Scientist: The target is a hemerythrin domain-containing protein from Gordonia.

Target sequence: MRSSGYSERQTARDLSAYGRDVGFIARDAEHHPENPWRTAVDLEATAHLQSDHRRLLRLLDGLDGPLPSGASAVEERRTRAVALLVAESRHQSVEEDAFWPIVRTALDCGGRLADRALADHVENRRLMRAVEDSEAGSAEFEEALCALSTALREHLVFELQEVWPQLWTAAPSQPLRDLLEHLER

Starting binder: MTLKLEDLENKSPLEQFELFFEIFEEFAEKFKNSGDEESYKEVSKEFKEFMKQLKEIFKEIRKEKRK

Predicted structure:
């Protein structure tokens, strides 16, 4: 059976095809300053990043529940924890490279929001290392994973509730298009 | 589309993201199907109004959680 995980290569191909379609729309927008597709581009870029958030929350939810009983359950939990670390590491890299700079310039309070978010990323990486450095099945592993889960959920809620609604009302279409093109690499 | 505080306040973060994803897909489809300037402007106005409602609802959720 093939692994069902969404690969980094498959994601890049999906974004590349999307980027070509968006590129056509953007070129047409330059001839029509009130381009009717501008908001659609922003929505699709937003949906891509929110899909990452959905995936992260699903991974976190999959780690909820009673402590594992038995070697098979311990190994499965280790595998899910590794999947979370990989997904979060990639997500943080994209956000730090492209998203938080956009937020800084697009919102009056953008500097404060981005500073809070980058501080969260640093703390979350510390917790991710604690999970990585501990032995699956140990109390130390479970304590680190619990702390990481709490911190990641709080950070994702911060983005959903405090960042994205403001960003969407500010309508920064070109910066979001640039983020989408960045993701194609 | 009208959204109320009670539609969101008892939802988990994942449920809130699922609702957002459904809504964003709906608007993305509306924009793709807007074939003229009037249709686009109507969808754009509806989207901006919805985002304002959502912003105010999350503001209220944050206030209630601080109590």
């Amino acid at each position: 059976m093939r692994s069902s995980g969404y690969s980094e290569r498959q994601t890049a191909r999906d974004l590349s095809a999307y980027g070509r379609d968006v590129g056509f729309i953007a070129r047409d927008a330059e001839h029509h300053p009130e381009n009717p597709w501008r908001t659609a581009v922003d929505l699709e870029a937003t949906a891509h990043l929110q899909s990452d958030h959905r995936r992260l929350l699903r991974l976190l939810d999959g780690l909820d529940g009673p402590l594992p009983s038995g070697a098979s359950a311990v190994e499965e939990r280790r595998t899910r924890a590794v999947a979370l670390l990989v997904a979060e590491s990639r997500h943080q890299s994209v956000e730090e490279d492209a998203f938080w700079p956009i937020v800084r310039t697009a919102l009056d309070c953008g500097g404060r929001l981005a500073d809070r978010a980058l501080a969260d990323h640093v703390e979350n990486r510390r917790l991710m290392r604690a999970v990585e450095d501990s032995e699956a099945g140990s109390a130390e592993f479970e304590e680190a994973l619990c702390a990481l889960s709490t911190a990641l959920r709080e950070h994702l809620v911060f983005e959903l509730q405090e960042v994205w609604p403001q960003l969407w009302t500010a309508a920064p279409s070109q910066p979001l298009r640039d983020l989408l093109e960045h993701l194609e690499r | 589309m009208t959204l109320k505080l009670e539609d969101l306040e008892n939802k988990s973060p994942l449920e809130q993201f699922e609702l957002f994803f459904e809504i964003f897909e709906e608007f993305a489809e509306k924009f793709k199907n807007s074939g003229d300037e009037e249709s686009y402007k109507e969808v754009s106005k509806e989207f901006k109004e919805f985002m304002k409602q959502l912003k105010e609802i999350f503001k209220e959720i944050r206030k209630e959680k601080r109590k």

All the structures and binding outcomes here are computed rather than measured.

What does F17→Y do in the binder's first helix?

Colleague: It is predicted to strengthen binding. F17 lies against the target's Q50, H53, L57 and L160. Tyrosine keeps those contacts, adds R54 and L156, and hydrogen-bonds to H53 and the backbone of L156. The binder also shifts, bringing its F24 against the target's L43. The hydroxyl probably helps by finding polar partners while the ring stays packed. This mutant becomes the baseline.

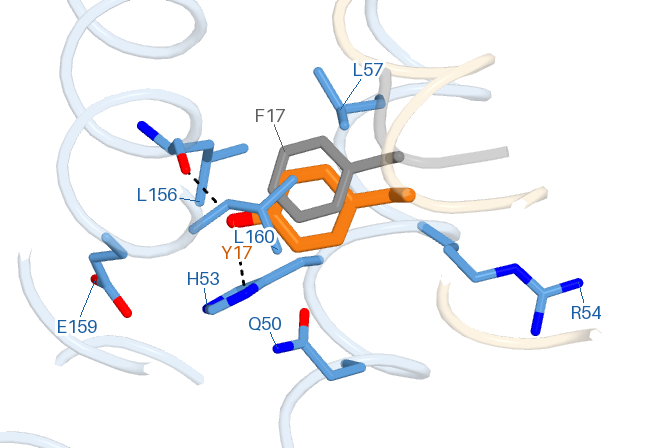
F17→Y beside the target's Q50, H53, R54, L57, L156 and L160, with the old side chain gray, the new one orange and target residues blue. The close-ups each come from a single predicted structure, whose polar contacts are dashed; the description keeps to bonds found in a majority of the models.

Scientist: What about K32→R + F50→V, one in each helix?

Colleague: The pair is a predicted gain, and both carry forward. K32 has no lasting contact with the target, whereas arginine forms a salt bridge to its E44. Binder position 50 makes no regular contact as either residue. Meanwhile, the binder's Y40 and F47 lose the target's W37 and T39, respectively. The salt bridge may help, but neither change is tested alone, so neither can take the credit.

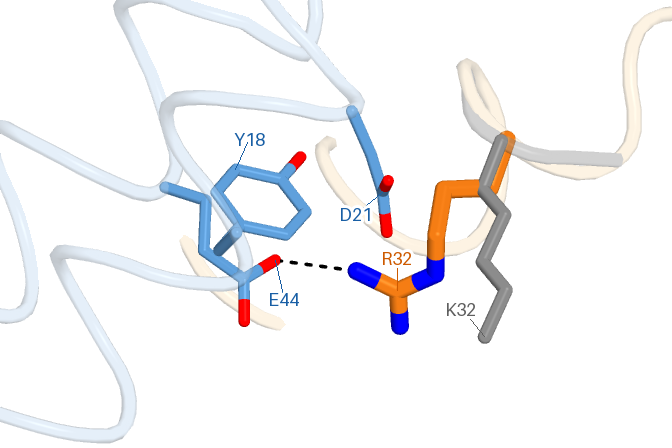
K32→R with the target's Y18, D21 and E44.

Scientist: And S44→H, in the second helix?

Colleague: That is predicted to be tolerated, with binding about level. The serine has no consistent partner here, and histidine only grazes the target's P36. The binder moves, and its F31 leaves the target's T39. The larger side chain seems to offer little, and the baseline keeps serine.

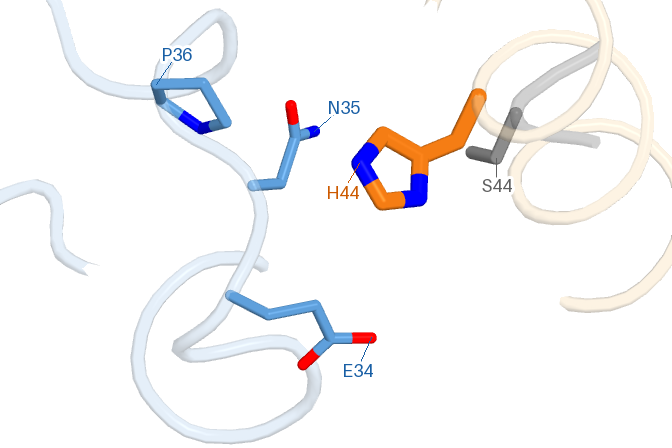
S44→H with the target's E34, N35 and P36.

Scientist: Further along that helix, what happens with F58→V?

Colleague: A large predicted loss. F58 rests on the target's L160, Q161 and P165, and with valine the binder cannot be placed reliably. A short, branched side chain presumably cannot cover the surface that the ring spans.

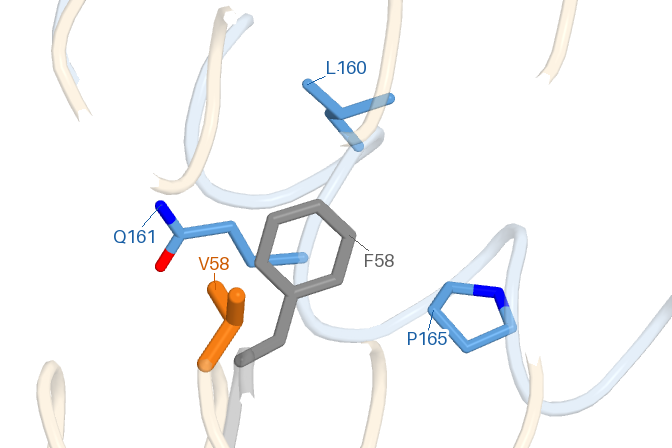
F58→V laid onto the baseline's pose, with the target's L160, Q161 and P165.

Scientist: How does F21→H fare, in the first helix?

Colleague: It is predicted to be advantageous. Phenylalanine touches the target's A47 and R54. Histidine gives up A47 but stays against R54 and hydrogen-bonds to it. A ring whose nitrogen can accept a hydrogen bond plausibly suits an arginine better than a purely nonpolar ring does. H21 joins the baseline.

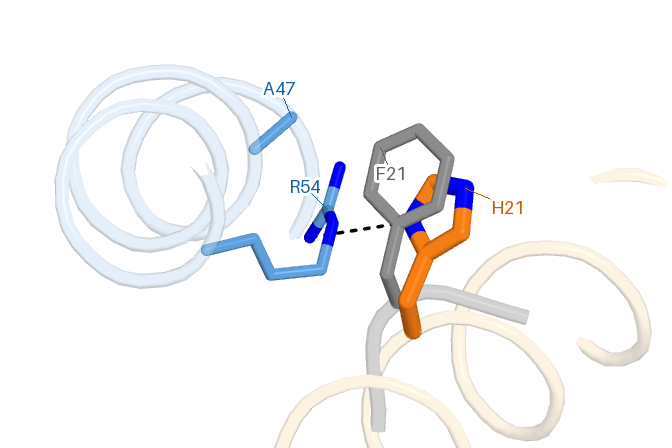
F21→H with the target's A47 and R54.

Scientist: What does F58→E give?

Colleague: It is predicted to weaken binding sharply. Glutamate abandons the target's L160, Q161 and P165 and touches E162 instead. As the binder shifts, its F20 loses the target's Q50, and its R62 loses a hydrogen bond to the Q161 backbone. Removing the broad nonpolar face is the likely cost, and putting one acid beside another may add to it.

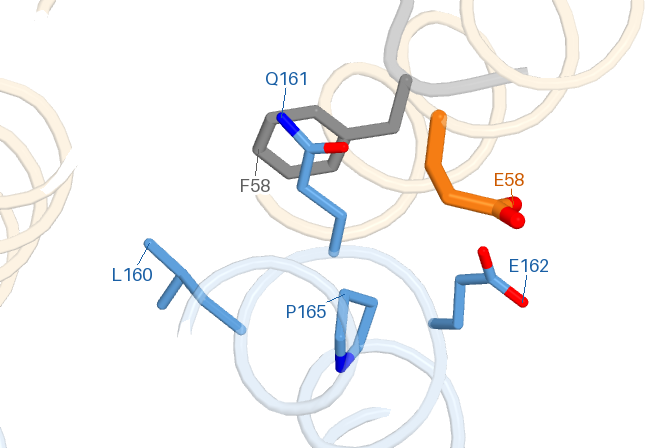
F58→E with the target's L160, Q161, E162 and P165.

Scientist: And R62→H, near the end of the second helix?

Colleague: Binding is predicted to weaken. Arginine lies along the target's E162 and hydrogen-bonds to the backbone of Q161. Histidine makes a hydrogen bond to E162 but loses the backbone link, and the binder repositions. Being shorter and mostly uncharged, it is probably a poorer match for this acidic spot. R62 stays.

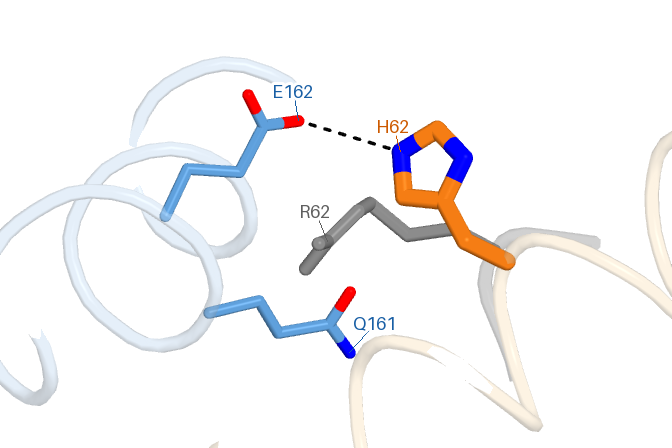
R62→H with the target's Q161 and E162.

Scientist: What is the outcome for F58→I?

Colleague: It is predicted to be very damaging. No dependable arrangement emerges to replace the ring's contacts with the target's L160, Q161 and P165. Taken with valine and glutamate, this suggests that being hydrophobic is not enough, and that the site needs phenylalanine's size and flat shape.

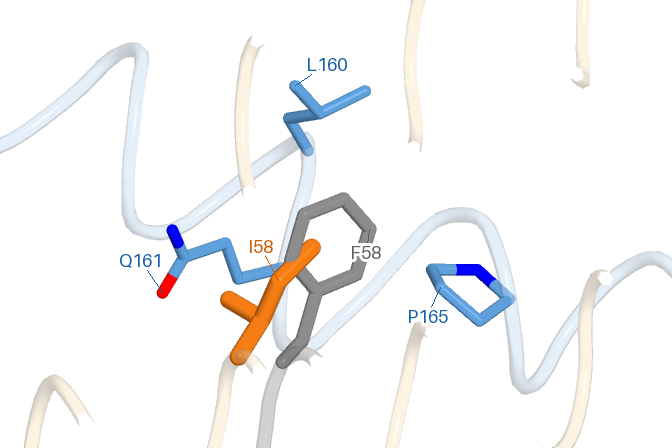
F58→I laid onto the baseline's pose, with the target's L160, Q161 and P165.

Scientist: What about the same substitution in the first helix, F20→I?

Colleague: Here the prediction is a gain. F20 touches the target's Q50, L160 and W164, while isoleucine sits against W168 instead. The binder resettles: its L54 also reaches W168, its F47 regains the target's T39, and its S44 hydrogen-bonds to that threonine. The smaller side chain may let both helices seat better, so the benefit could extend well beyond the changed residue. I20 is carried forward.

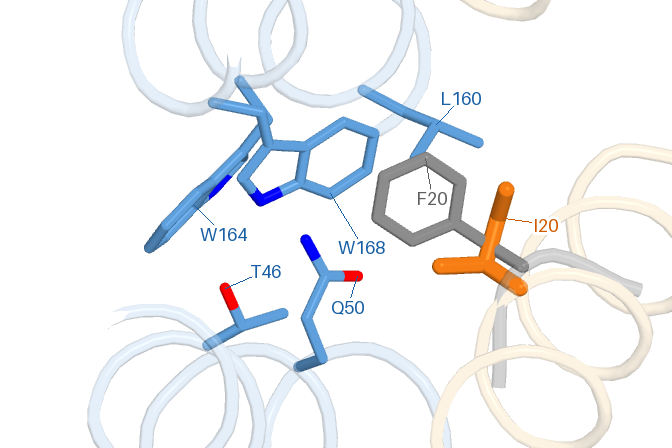
F20→I with the target's T46, Q50, L160, W164 and W168.

Scientist: How about E25→M, also in the first helix?

Colleague: Binding is predicted to weaken greatly, and the complex has no trustworthy model. E25 has no regular partner on the target, so the contacts do not explain this result.

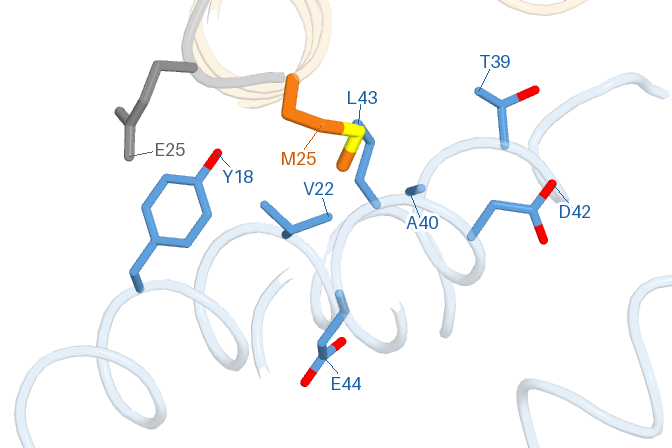
E25→M laid onto the baseline's pose, with target residues including A40, L43 and E44.

Scientist: And its neighbor, with F24→Q?

Colleague: That is a predicted loss. F24 spans the target's L43, T46 and W168, and glutamine retains only L43. The binder shifts, separating its L54 from W168 and its K55 from the target's T169. A flexible polar side chain seems a poor substitute for a ring on this largely nonpolar patch.

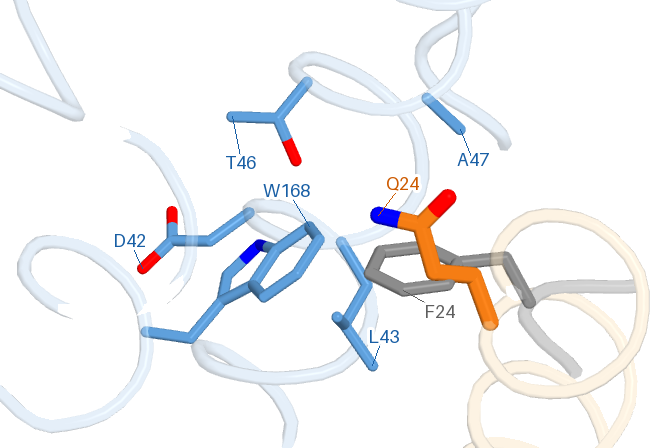
F24→Q with the target's L43, T46 and W168.

Scientist: What if they are combined, as F24→Q + E25→M?

Colleague: The combination is predicted to be damaging, though less so than E25→M alone. Glutamine now hydrogen-bonds to the target's Q50 and W168, and the methionine touches its E44. In the altered position, the binder's I20 meets the target's L160, and its A28 meets A40 and L43. However, the binder's S44 and F47 lose the target's T39, and its L54 loses W168. The new contacts apparently do not make up for the lost ones, and the baseline stands.

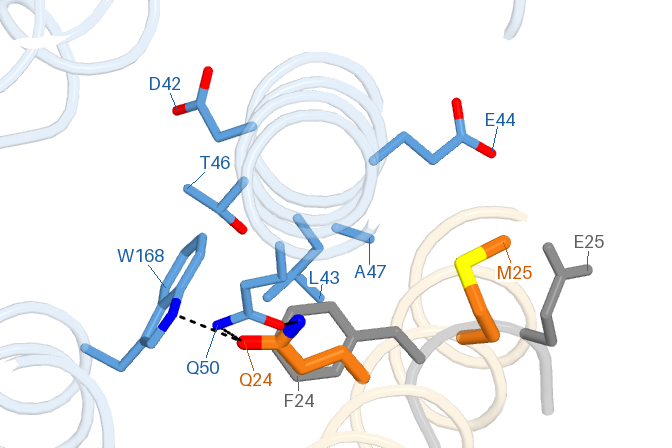
F24→Q + E25→M with the target's L43, E44, T46, Q50 and W168.

Scientist: What does F24→Y do?

Colleague: It brings a large predicted loss, with no reliable placement of the binder. Tyrosine adds just a hydroxyl to the ring that sits among the target's L43, T46 and W168. That group may lack room or a partner here, unlike at binder position 17, though without a usable model this is only an inference.

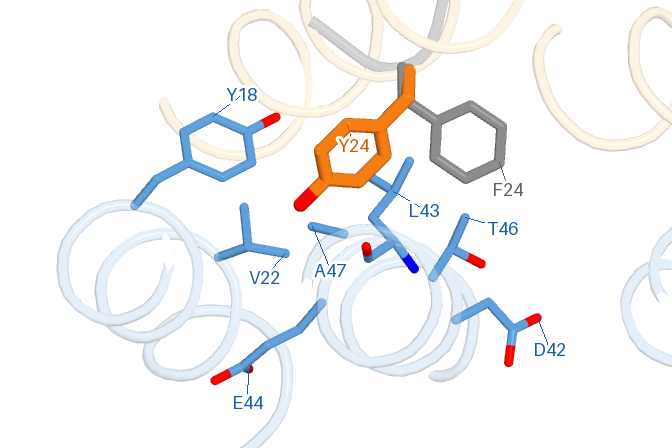
F24→Y laid onto the baseline's pose, with target residues including L43, T46 and A47.

Scientist: And E25→M + K55→A, which alters both helices?

Colleague: Together they are predicted to weaken binding. K55 lies against the target's P165 and T169 and hydrogen-bonds to T169, while alanine only brushes them. M25 again touches the target's E44. The binder moves so that its A28 and F31 meet the target's A40 and its R32 forms a salt bridge to E44, which the current baseline lacks. Its S44 and F47 lose the target's T39. The loss is milder than with E25→M alone, so methionine's effect seems to depend on context. Neither change is kept.

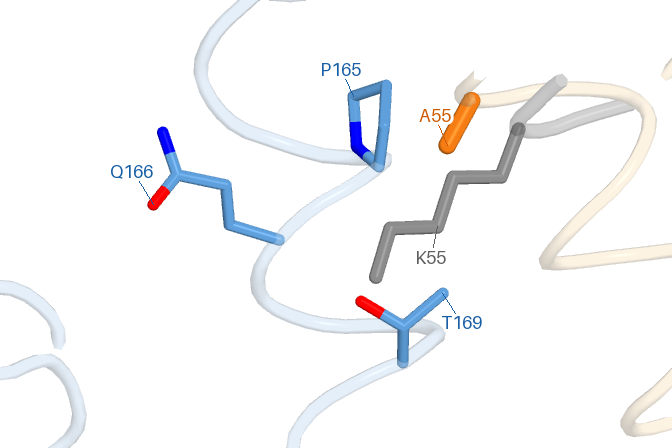
K55→A in the double mutant, with the target's P165, Q166 and T169.

Scientist: What does K55→A do by itself?

Colleague: It too is predicted to be damaging. Alanine still touches the target's P165 but loses T169 and the hydrogen bond. Elsewhere, the binder's K48 gains the target's T39, and its P13 loses L57. Lysine probably contributes both a long stem for packing and a polar tip for bonding.

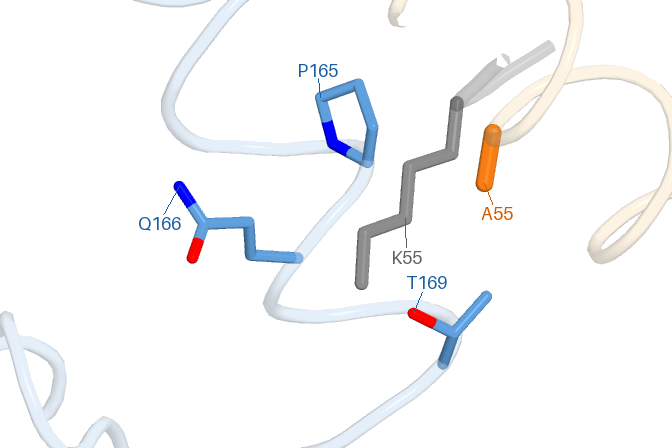
K55→A with the target's P165, Q166 and T169.

Scientist: How does Y40→A + R62→K fare, at opposite ends of the second helix?

Colleague: The predicted loss is large, and no bound arrangement is convincing. In the current baseline, Y40 covers the target's P36 and W37, while R62 touches Q161 and forms a salt bridge to E162. Alanine removes the ring, and lysine keeps the charge but has fewer ways to hydrogen-bond. Either change, or both, could be responsible.

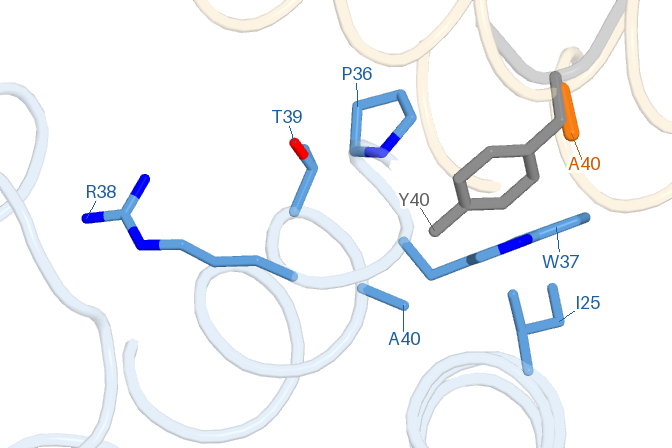
Y40→A laid onto the baseline's pose, with target residues including P36 and W37.

Scientist: What about H21→F, restoring the starting residue?

Colleague: The reversal is predicted to weaken binding. Phenylalanine still lies against the target's R54 but cannot make histidine's hydrogen bond, and the binder's F31 loses the target's T39. This agrees with the earlier comparison and supports a polar ring beside R54. H21 remains.

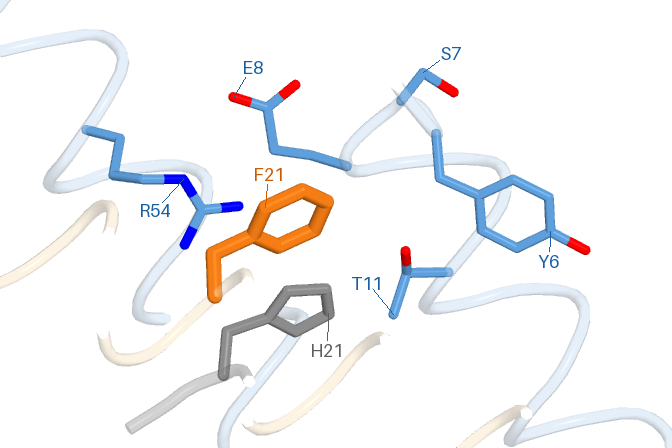
H21→F with the target's R54 and nearby Y6, S7, E8 and T11.

Scientist: And S39→T, in the binder's second helix?

Colleague: It is predicted to weaken binding severely, leaving the binder's position uncertain. S39 makes no sustained contact with the target, so the interface offers no explanation. Threonine's branched side chain might disturb the helix, but that is speculation.

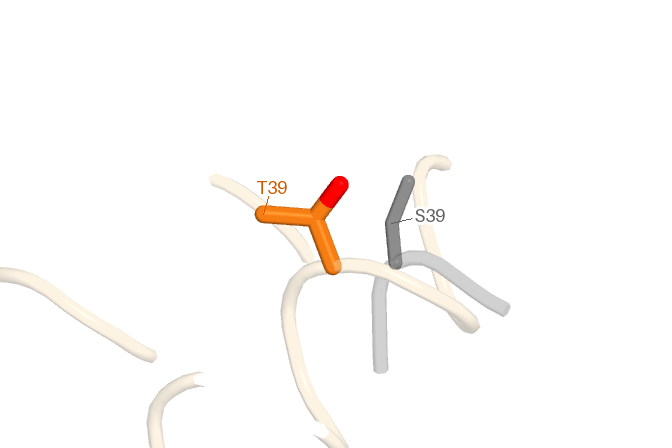
S39→T laid onto the baseline's pose, with no target residue close enough to be drawn.

Scientist: Which design comes out best overall?

Colleague: The one carrying F17→Y + F20→I + F21→H + K32→R + F50→V. It is predicted to bind far better than the starting binder, and its interface is modelled with confidence.

Final binder: MTLKLEDLENKSPLEQYELIHEIFEEFAEKFRNSGDEESYKEVSKEFKEVMKQLKEIFKEIRKEKRK

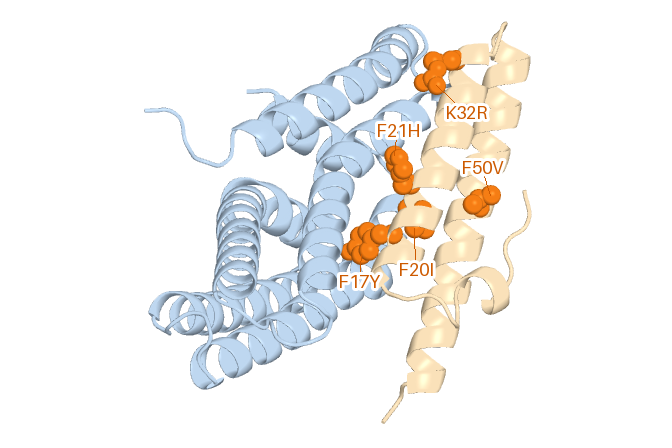
The final complex, with the target pale blue, the binder pale orange and the side chains that differ from the start shown as orange spheres.

Scientist: So what does this target want from a binder?

Colleague: The predictions favor rings with polar groups around the target's H53 and R54. Tyrosine at binder position 17 packs while bonding to H53 and the L156 backbone, and histidine at 21 bonds to R54. On the more nonpolar patches they favor phenylalanine: at 24 against the target's L43, T46 and W168, and at 58 against L160, Q161 and P165. Isoleucine is preferred to phenylalanine at 20, joining the binder's M51 and L54 around the target's W168.

Long, basic side chains suit the far end of the second helix, with lysine at 55 reaching the target's T169 and arginine at 62 pairing with E162. The binder's Y40 covers the target's P36 and W37, though its own contribution is not isolated, and neither is that of R32 or V50.

The predictions argue against branched or acidic replacements at 58, glutamine or tyrosine at 24, and shorter side chains at 55 or 62. They also favor keeping the binder's E25 and S39, since a residue with no regular target contact is not necessarily free to change.